# Design review: a minibinder for an unannotated Actinomycetota protein

The starting design was a 64-residue minibinder that lay against the strands of an unannotated Actinomycetota protein, whose sequence here may represent a single domain.

Target sequence: MLDEPTTGLDPQARHILWDRLFRLKEDGATLVVTTHHMDEAEQLCDRLVVMDRGHIVAEGTPASLIREYASKEVVEVRFGSDRNAEIAPLIADIGERAEILPDRILIYTEAGEESLQAIVARGFSPVTSLVRRSSLEDVFLRLTGRTLEDE

Starting design: GPPPLPPRFFPSARAARRSIRRAARRLGIRVEVLNLDGPAAEDDDSGIFAFLTKGPEDFYRVMA

This is the structural model for those sequences.
């Protein structure tokens, strides 16, 4: 903090910071950074730790953590907050694992498009859907039971 | 895979960064320690990552 840039950096300032970090790494420095920006950690870091309430709960590369605690892909579906809890048990077996969040159901799967088609084939019509790759945010959710939005 | 880290407790992101800086000085390792979230995140105790971007050996030595 005391030797870092100011809070709430705009996109241009973050780009400059990223450039400086890459130059320092090329010059042979070991970089240790703390961040809540999981997308940047995923792109920037060779290894990381996940901290939960002061305790290190996991360590690894971004890829190894995603492989171990998440899946290749995730299907996000929304049926309305009053319906998600009712529907989740009826589709939880489609993927490897399911998470129920206040606003959506996450289905962790090796084949996101096939999993979404299976949900639809069972007669469930999501209000919205998304197939995406897993990320460090999914790792954090698995390890802590919380999203970064809950902080 | 690499060996698991020993259990460690840091009450905050600031405490973790301070501990890593101290370890680096003792070990003679050139380490740059940065807070990418700014001063509002200094007291956070969750979701914080300590990242090493040079070879795994320095990572394990500093985190031990």
């Amino acid at each position: 903090m005391l030797d870092e840039p100011t809070t709430g950096l705009d996109p241009q300032a973050r780009h400059i910071l990223w450039d400086r970090l890459f130059r320092l790494k090329e010059d042979g420095a070991t970089l240790v950074v703390t961040t809540h920006h999981m997308d940047e950690a995923e792109q920037l870091c060779d290894r990381l730790v996940v901290m939960d309430r002061g305790h290190i709960v996991a360590e690894g590369t971004p890829a190894s953590l995603i492989r171990e605690y998440a899946s290749k892909e995730v299907v996000e579906v929304r049926f309305g907050s009053d319906r998600n809890a009712e529907i989740a048990p009826l589709i939880a077996d489609i993927g490897e694992r399911a998470e129920i969040l206040p606003d959506r159901i996450l289905i962790y799967t090796e084949a996101g498009e096939e999993s979404l088609q299976a949900i639809v084939a069972r007669g469930f019509s999501p209000v919205t859907s998304l197939v995406r790759r897993s990320s460090l945010e999914d790792v954090f959710l698995r390890l802590t039971g919380r999203t970064l939005e809950d902080e | 895979g690499p060996p698991p880290l020993p259990p460690r407790f840091f009450p905050s992101a600031r405490a973790a960064r301070r501990s890593i800086r101290r370890a680096a000085r003792r070990l003679g390792i050139r380490v740059e320690v940065l807070n990418l979230d700014g001063p509002a995140a200094e007291d956070d105790d969750s979701g914080i990552f300590a990242f090493l971007t040079k070879g795994p050996e320095d990572f394990y030595r500093v985190m031990a």

The binder's first strand paired through backbone hydrogen bonds with target T30, V32 and T34, while its second strand bonded to target L31 and M51. Its first helix rested on target V32 and T34, and its second met target R47 and V49. Loops reached target H36 and the stretch from R53 to I56.

All structures and binding outcomes here were computed, with no affinity measurements behind them.

## 1. S12L/P39T/S46N

Computed binding went down sharply with S12L/P39T/S46N. Binder S46 had hydrogen-bonded to target H36, R53 and R146, P39 had rested on target T7, and S12 had grazed target M51. The variant could not be placed reliably, so its contacts offered no explanation, and the start remained the working design.

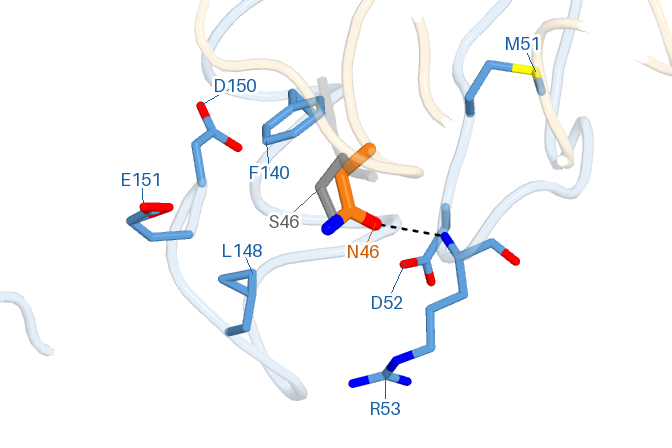
S46N, with the old side chain in gray, the new in orange, and target residues including D52, R53 and F140 in blue. In every panel, a dashed line is a polar contact in that particular model; the discussion ignores those that don't recur across predictions.

## 2. V31A

V31A came out ahead in the prediction and became the working design. In the first strand, valine had leaned on target T30 and V32, whereas alanine only brushed T30. This reduced contact did not explain the gain.

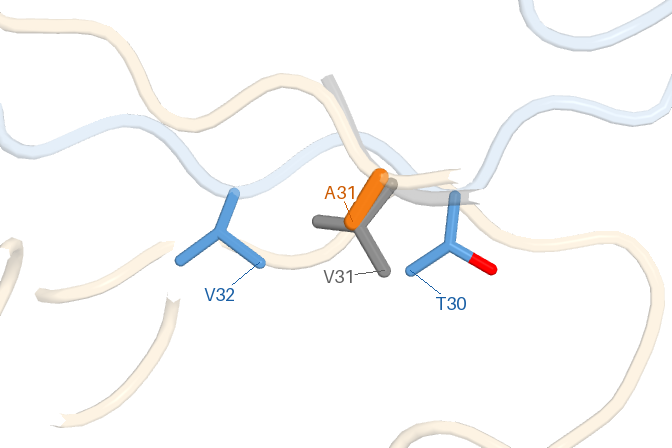
V31A beside target T30 and V32.

## 3. R17K/L34Q/F59I

The predicted effect of R17K/L34Q/F59I was negative. Lysine lost arginine's hydrogen bond to target T34, polar glutamine kept the strand pairing but left target V33, and isoleucine no longer reached target V49 or E59. Any of these losses could have contributed, and the set was dropped.

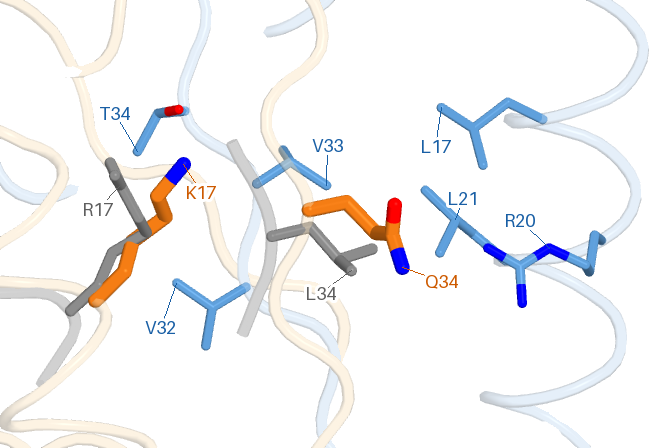
L34Q and R17K near target L21, V33 and T34.

## 4. L34I

With L34I, the modelled interaction got weaker, so leucine stayed. Isoleucine preserved the backbone bonds and even added contact with target L21, although binder T53 lost its hydrogen bond to target T30. The local contacts gave no clear reason for the decline.

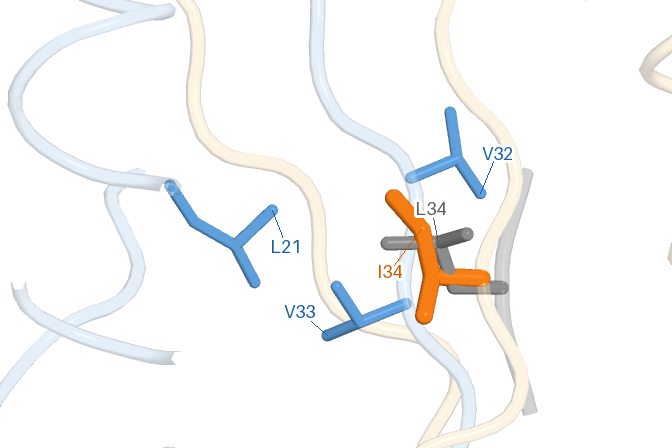
L34I against target L21, V32 and V33.

## 5. L5N/F49I

L5N/F49I was superior by the score and was carried forward. Loop position 5 let go of target E59. In the second strand, isoleucine held target V49 but gave up phenylalanine's contacts with target T34 and M51, while binder M63 gained contact with V49. A smaller side chain may have fitted better, but neither change was tested alone.

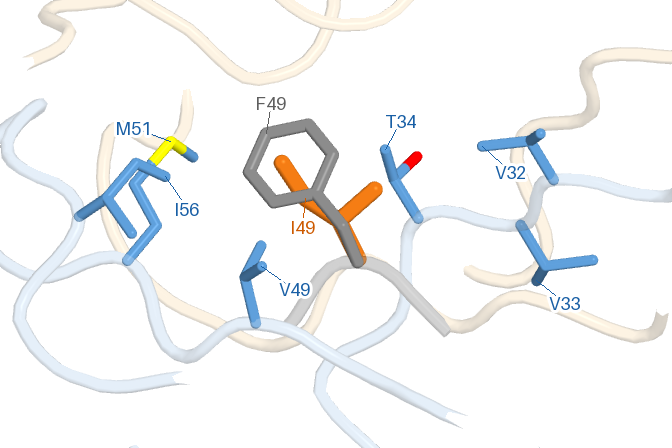
F49I among target T34, V49 and M51.

## 6. F9Y/S46T/I48V

F9Y/S46T/I48V left computed binding about level and was not adopted. Tyrosine covered target G54 and H55 as phenylalanine had. Threonine kept serine's hydrogen bonds and added packing against target D52, F140 and R146, while the shorter valine lost target V50.

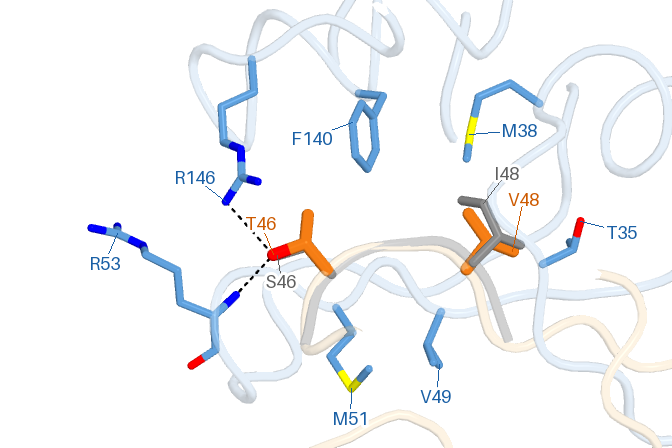
I48V and S46T with target T35, M38, F140 and R146.

## 7. G38H/G47M/I48W

G38H/G47M/I48W came out behind the working design in the prediction. Histidine hardly engaged the target. In the second strand, methionine added contacts with target T34, H36 and M51, and tryptophan reached target L136, V139 and F140. However, binder L36 and T53 lost hydrogen bonds to target R14 and T30, suggesting that the added bulk disturbed the fit elsewhere.

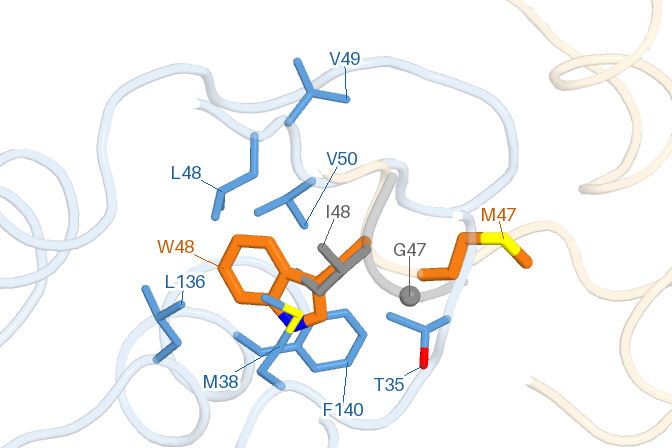
I48W and G47M near target M38, L48, L136 and F140.

## 8. F9Y/E42D/G55N

Computed binding went up with F9Y/E42D/G55N, and all three loop changes entered the working design. Tyrosine stayed on target G54 and H55, aspartate made no lasting contact, and asparagine skimmed target G28. Next to it, binder K54 gained a salt bridge and a hydrogen bond with target E26. That indirect gain was a plausible cause, though no single change could be credited.

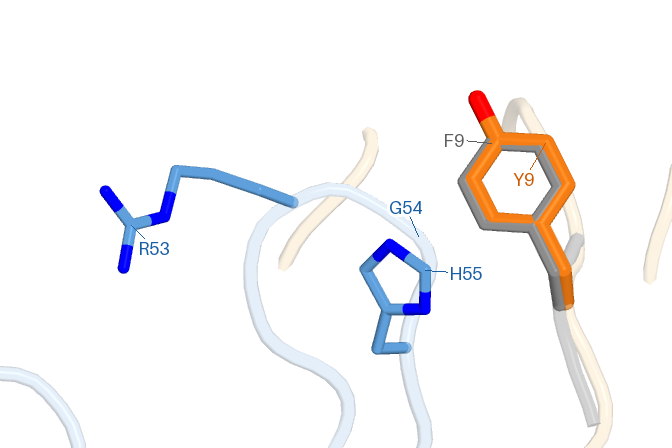
F9Y beside target R53, G54 and H55.

## 9. S46R/A50L/L52Y

S46R/A50L/L52Y was inferior by the score and was set aside. Arginine formed salt bridges with target D52 and E151 but sat near positively charged target R53 and R146. In the second strand, leucine and tyrosine both reached target A41, and position 52 lost target L21 and K25. Charge repulsion or crowding may have outweighed the new contacts.

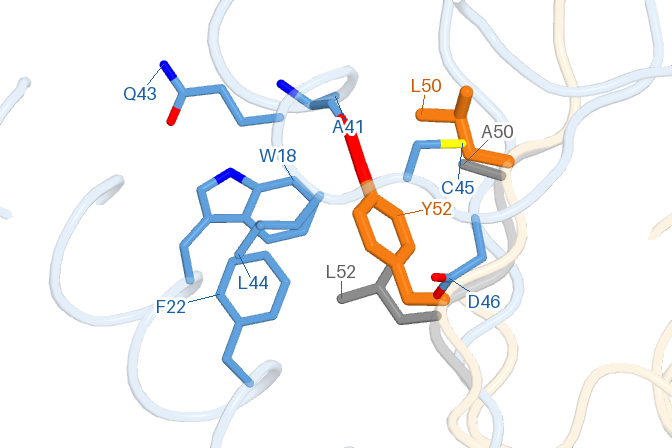
L52Y and A50L among target W18, A41, L44 and C45.

## 10. D37M/I49V/F59Y

The prediction hardly moved with D37M/I49V/F59Y, and the working design stood. Methionine traded aspartate's hydrogen bonds to target T35 and H36 for a backbone bond to target T34, which valine also touched. Tyrosine bonded to target E59, while binder Y60 lost its bond to target R47. Gains and losses may have cancelled.

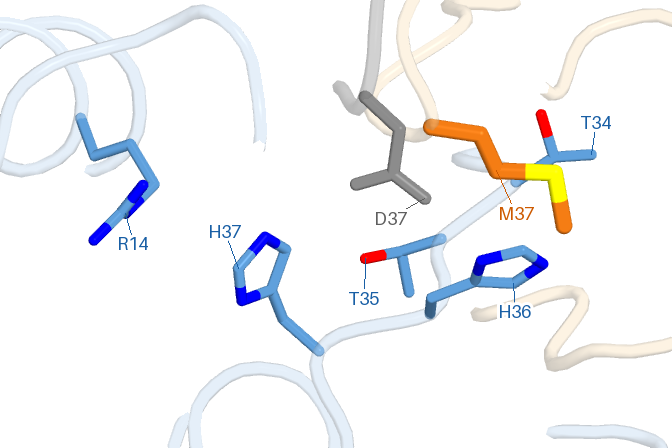
D37M alongside target T34, T35 and H36.

## 11. V33K

V33K had a strongly negative predicted effect and was rejected. Binder V33 had sat against target V32, which lysine scarcely touched, and binder E32 lost its backbone bond to target T30. Burying a charge at this hydrophobic spot probably unsettled the strand pairing.

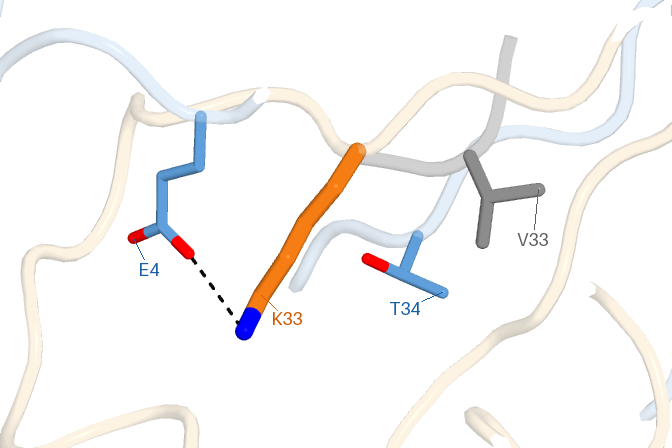
V33K near target E4 and T34, with the old binder overlaid on the new pose.

## 12. V33R/L52M

The modelled interaction got much weaker with V33R/L52M. Methionine kept leucine's partners, but arginine left target V32 for target M1, and binder I48 lost its backbone bond to target T35. Given step 11, the charge at position 33 was the likelier cause. Neither change was kept.

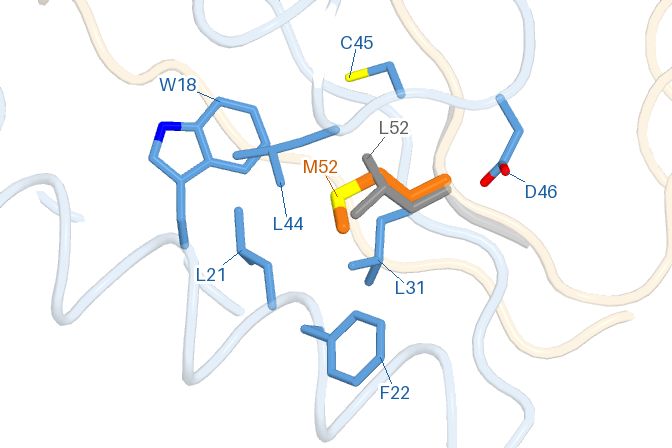
L52M among target W18, L21, L31 and C45.

## 13. I48V

Alone, I48V was about even by the score, and isoleucine remained. Valine kept the backbone bond to target T35 and still met target M38 and L48, but no longer packed against T35 or A41. As in step 6, modest trimming seemed tolerated.

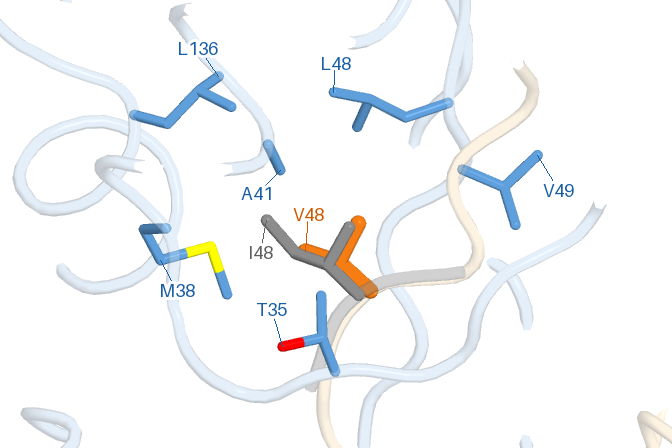
I48V with target T35, M38, A41 and L48.

## 14. L34F/A50D

L34F/A50D fell far behind in the prediction and was discarded. Binder L34 had touched target L21 and V33, and binder A50 had faced target C45. No dependable pose emerged, so crowding by the ring and burial of the acid remained only possible explanations.

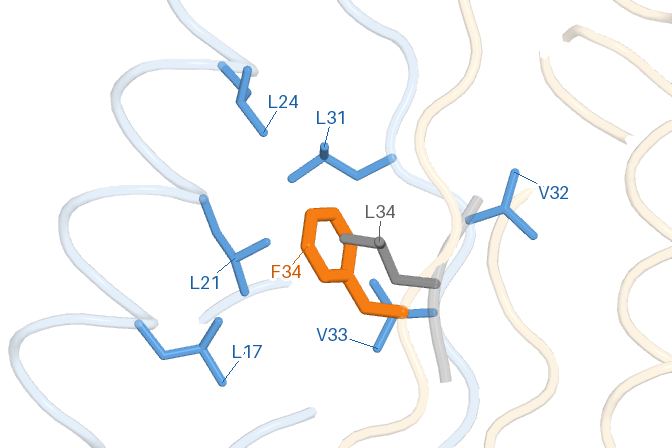
L34F near target L17, L21 and V33.

## 15. A31V/L34V/G47F

The predicted effect of A31V/L34V/G47F was neutral, and the set was not retained. Binder V31 regained packing against target T30 and V32, binder V34 exchanged target V33 for L17, and phenylalanine covered target T34, H36 and M51. Since step 2 favored alanine at position 31, the other changes may have offset its reversal.

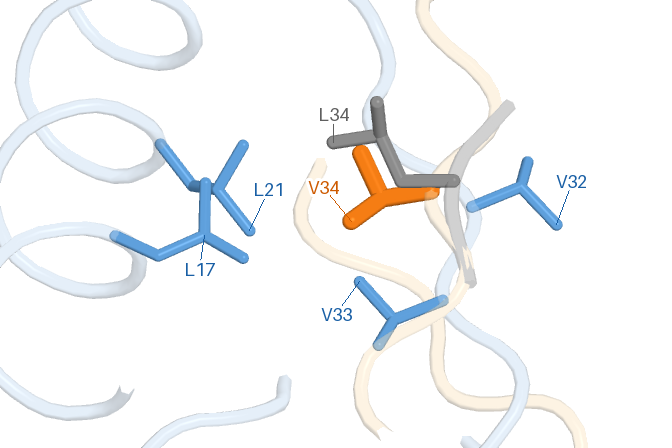
L34V beside target L17, L21 and V33.

## 16. A31L

Computed binding was essentially unchanged by A31L, so alanine stayed. Leucine restored contact with target T30 and V32 without benefit. Because valine had made the same contacts and fared worse than alanine, neither size nor packing alone explained this position.

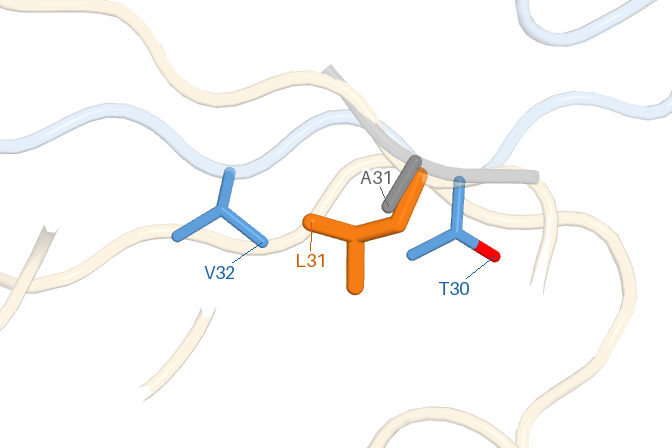
A31L against target T30 and V32.

## 17. Y9L/A13L/S46D

Y9L/A13L/S46D roughly tied with the working design in the prediction and did not replace it. Binder L9 still met target G54 and H55, and L13 extended from the first helix to target M51. Aspartate formed a salt bridge with target R146 but approached acidic target D52, possibly balancing attraction with repulsion.

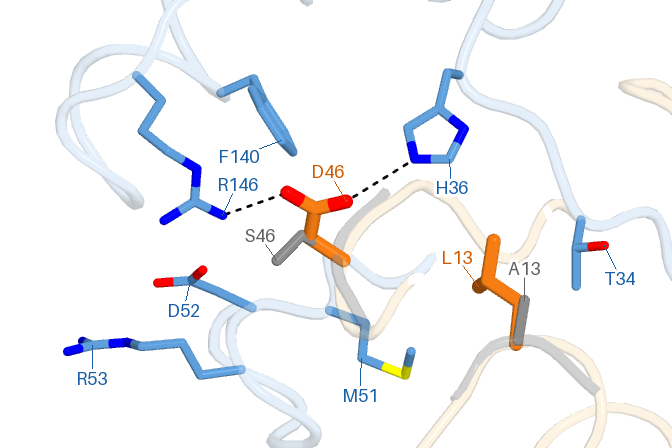
S46D and A13L near target H36, M51, D52 and R146.

## 18. F51N

F51N made the modelled interaction far weaker and was not kept. Asparagine preserved the second strand's backbone bonds to target D46 and R47 but lost the ring's contact with target V32. Binder T53 also lost its hydrogen bond to target T30. Backbone pairing apparently needed hydrophobic support here.

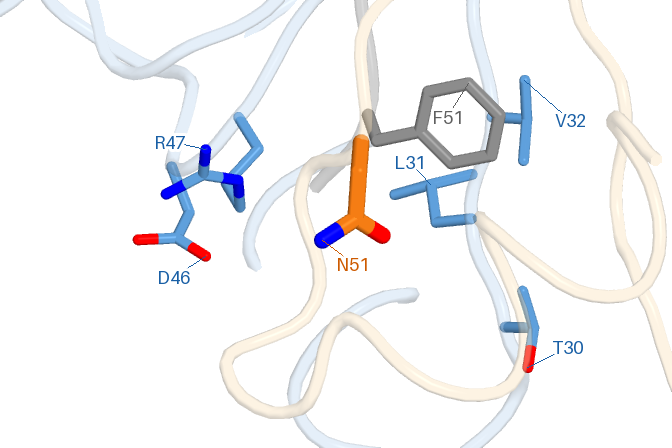
F51N with target V32, D46 and R47.

## The best design and what the target wants

The best design came from step 8, carried L5N/F9Y/V31A/E42D/F49I/G55N, and finished far ahead of the start in the prediction.

Final sequence: GPPPNPPRYFPSARAARRSIRRAARRLGIRAEVLNLDGPAADDDDSGIIAFLTKNPEDFYRVMA

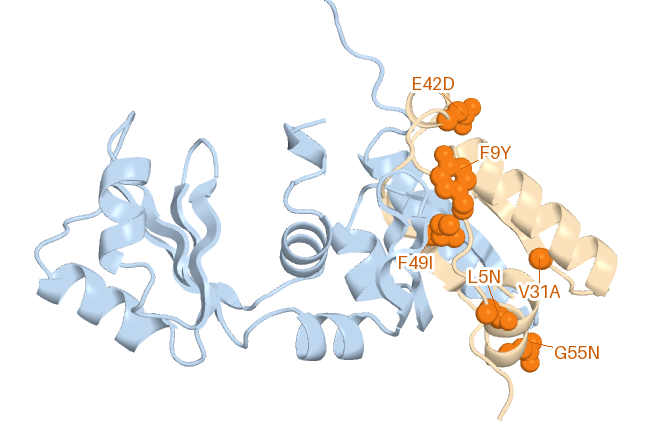
The final complex, with the target pale blue, the binder pale orange, and side chains differing from the start as orange spheres.

The predictions favored two binder strands paired with the target's backbone and supported by hydrophobic side chains. The clearest cases were binder V33 and F51, both against target V32. Leucine suited position 34, facing target L21 and V33. Binder I48, A50 and L52 met the surface around target M38, C45 and W18, with valine tolerated at 48. Alanine or leucine served at 31, and an aliphatic residue sufficed at 49. At the edges, the favored design placed binder S46 by target R146 and binder K54 by target E26.

The predictions argued against positive charge at binder position 33, a small polar residue at 51 and isoleucine at 34. Less certainly, because these came in combinations, they disfavored tryptophan at 48, bulk or charge at 50, and arginine or asparagine at 46. Overall, they favored preserving the hydrophobic fit around the paired strands over simply adding contacts.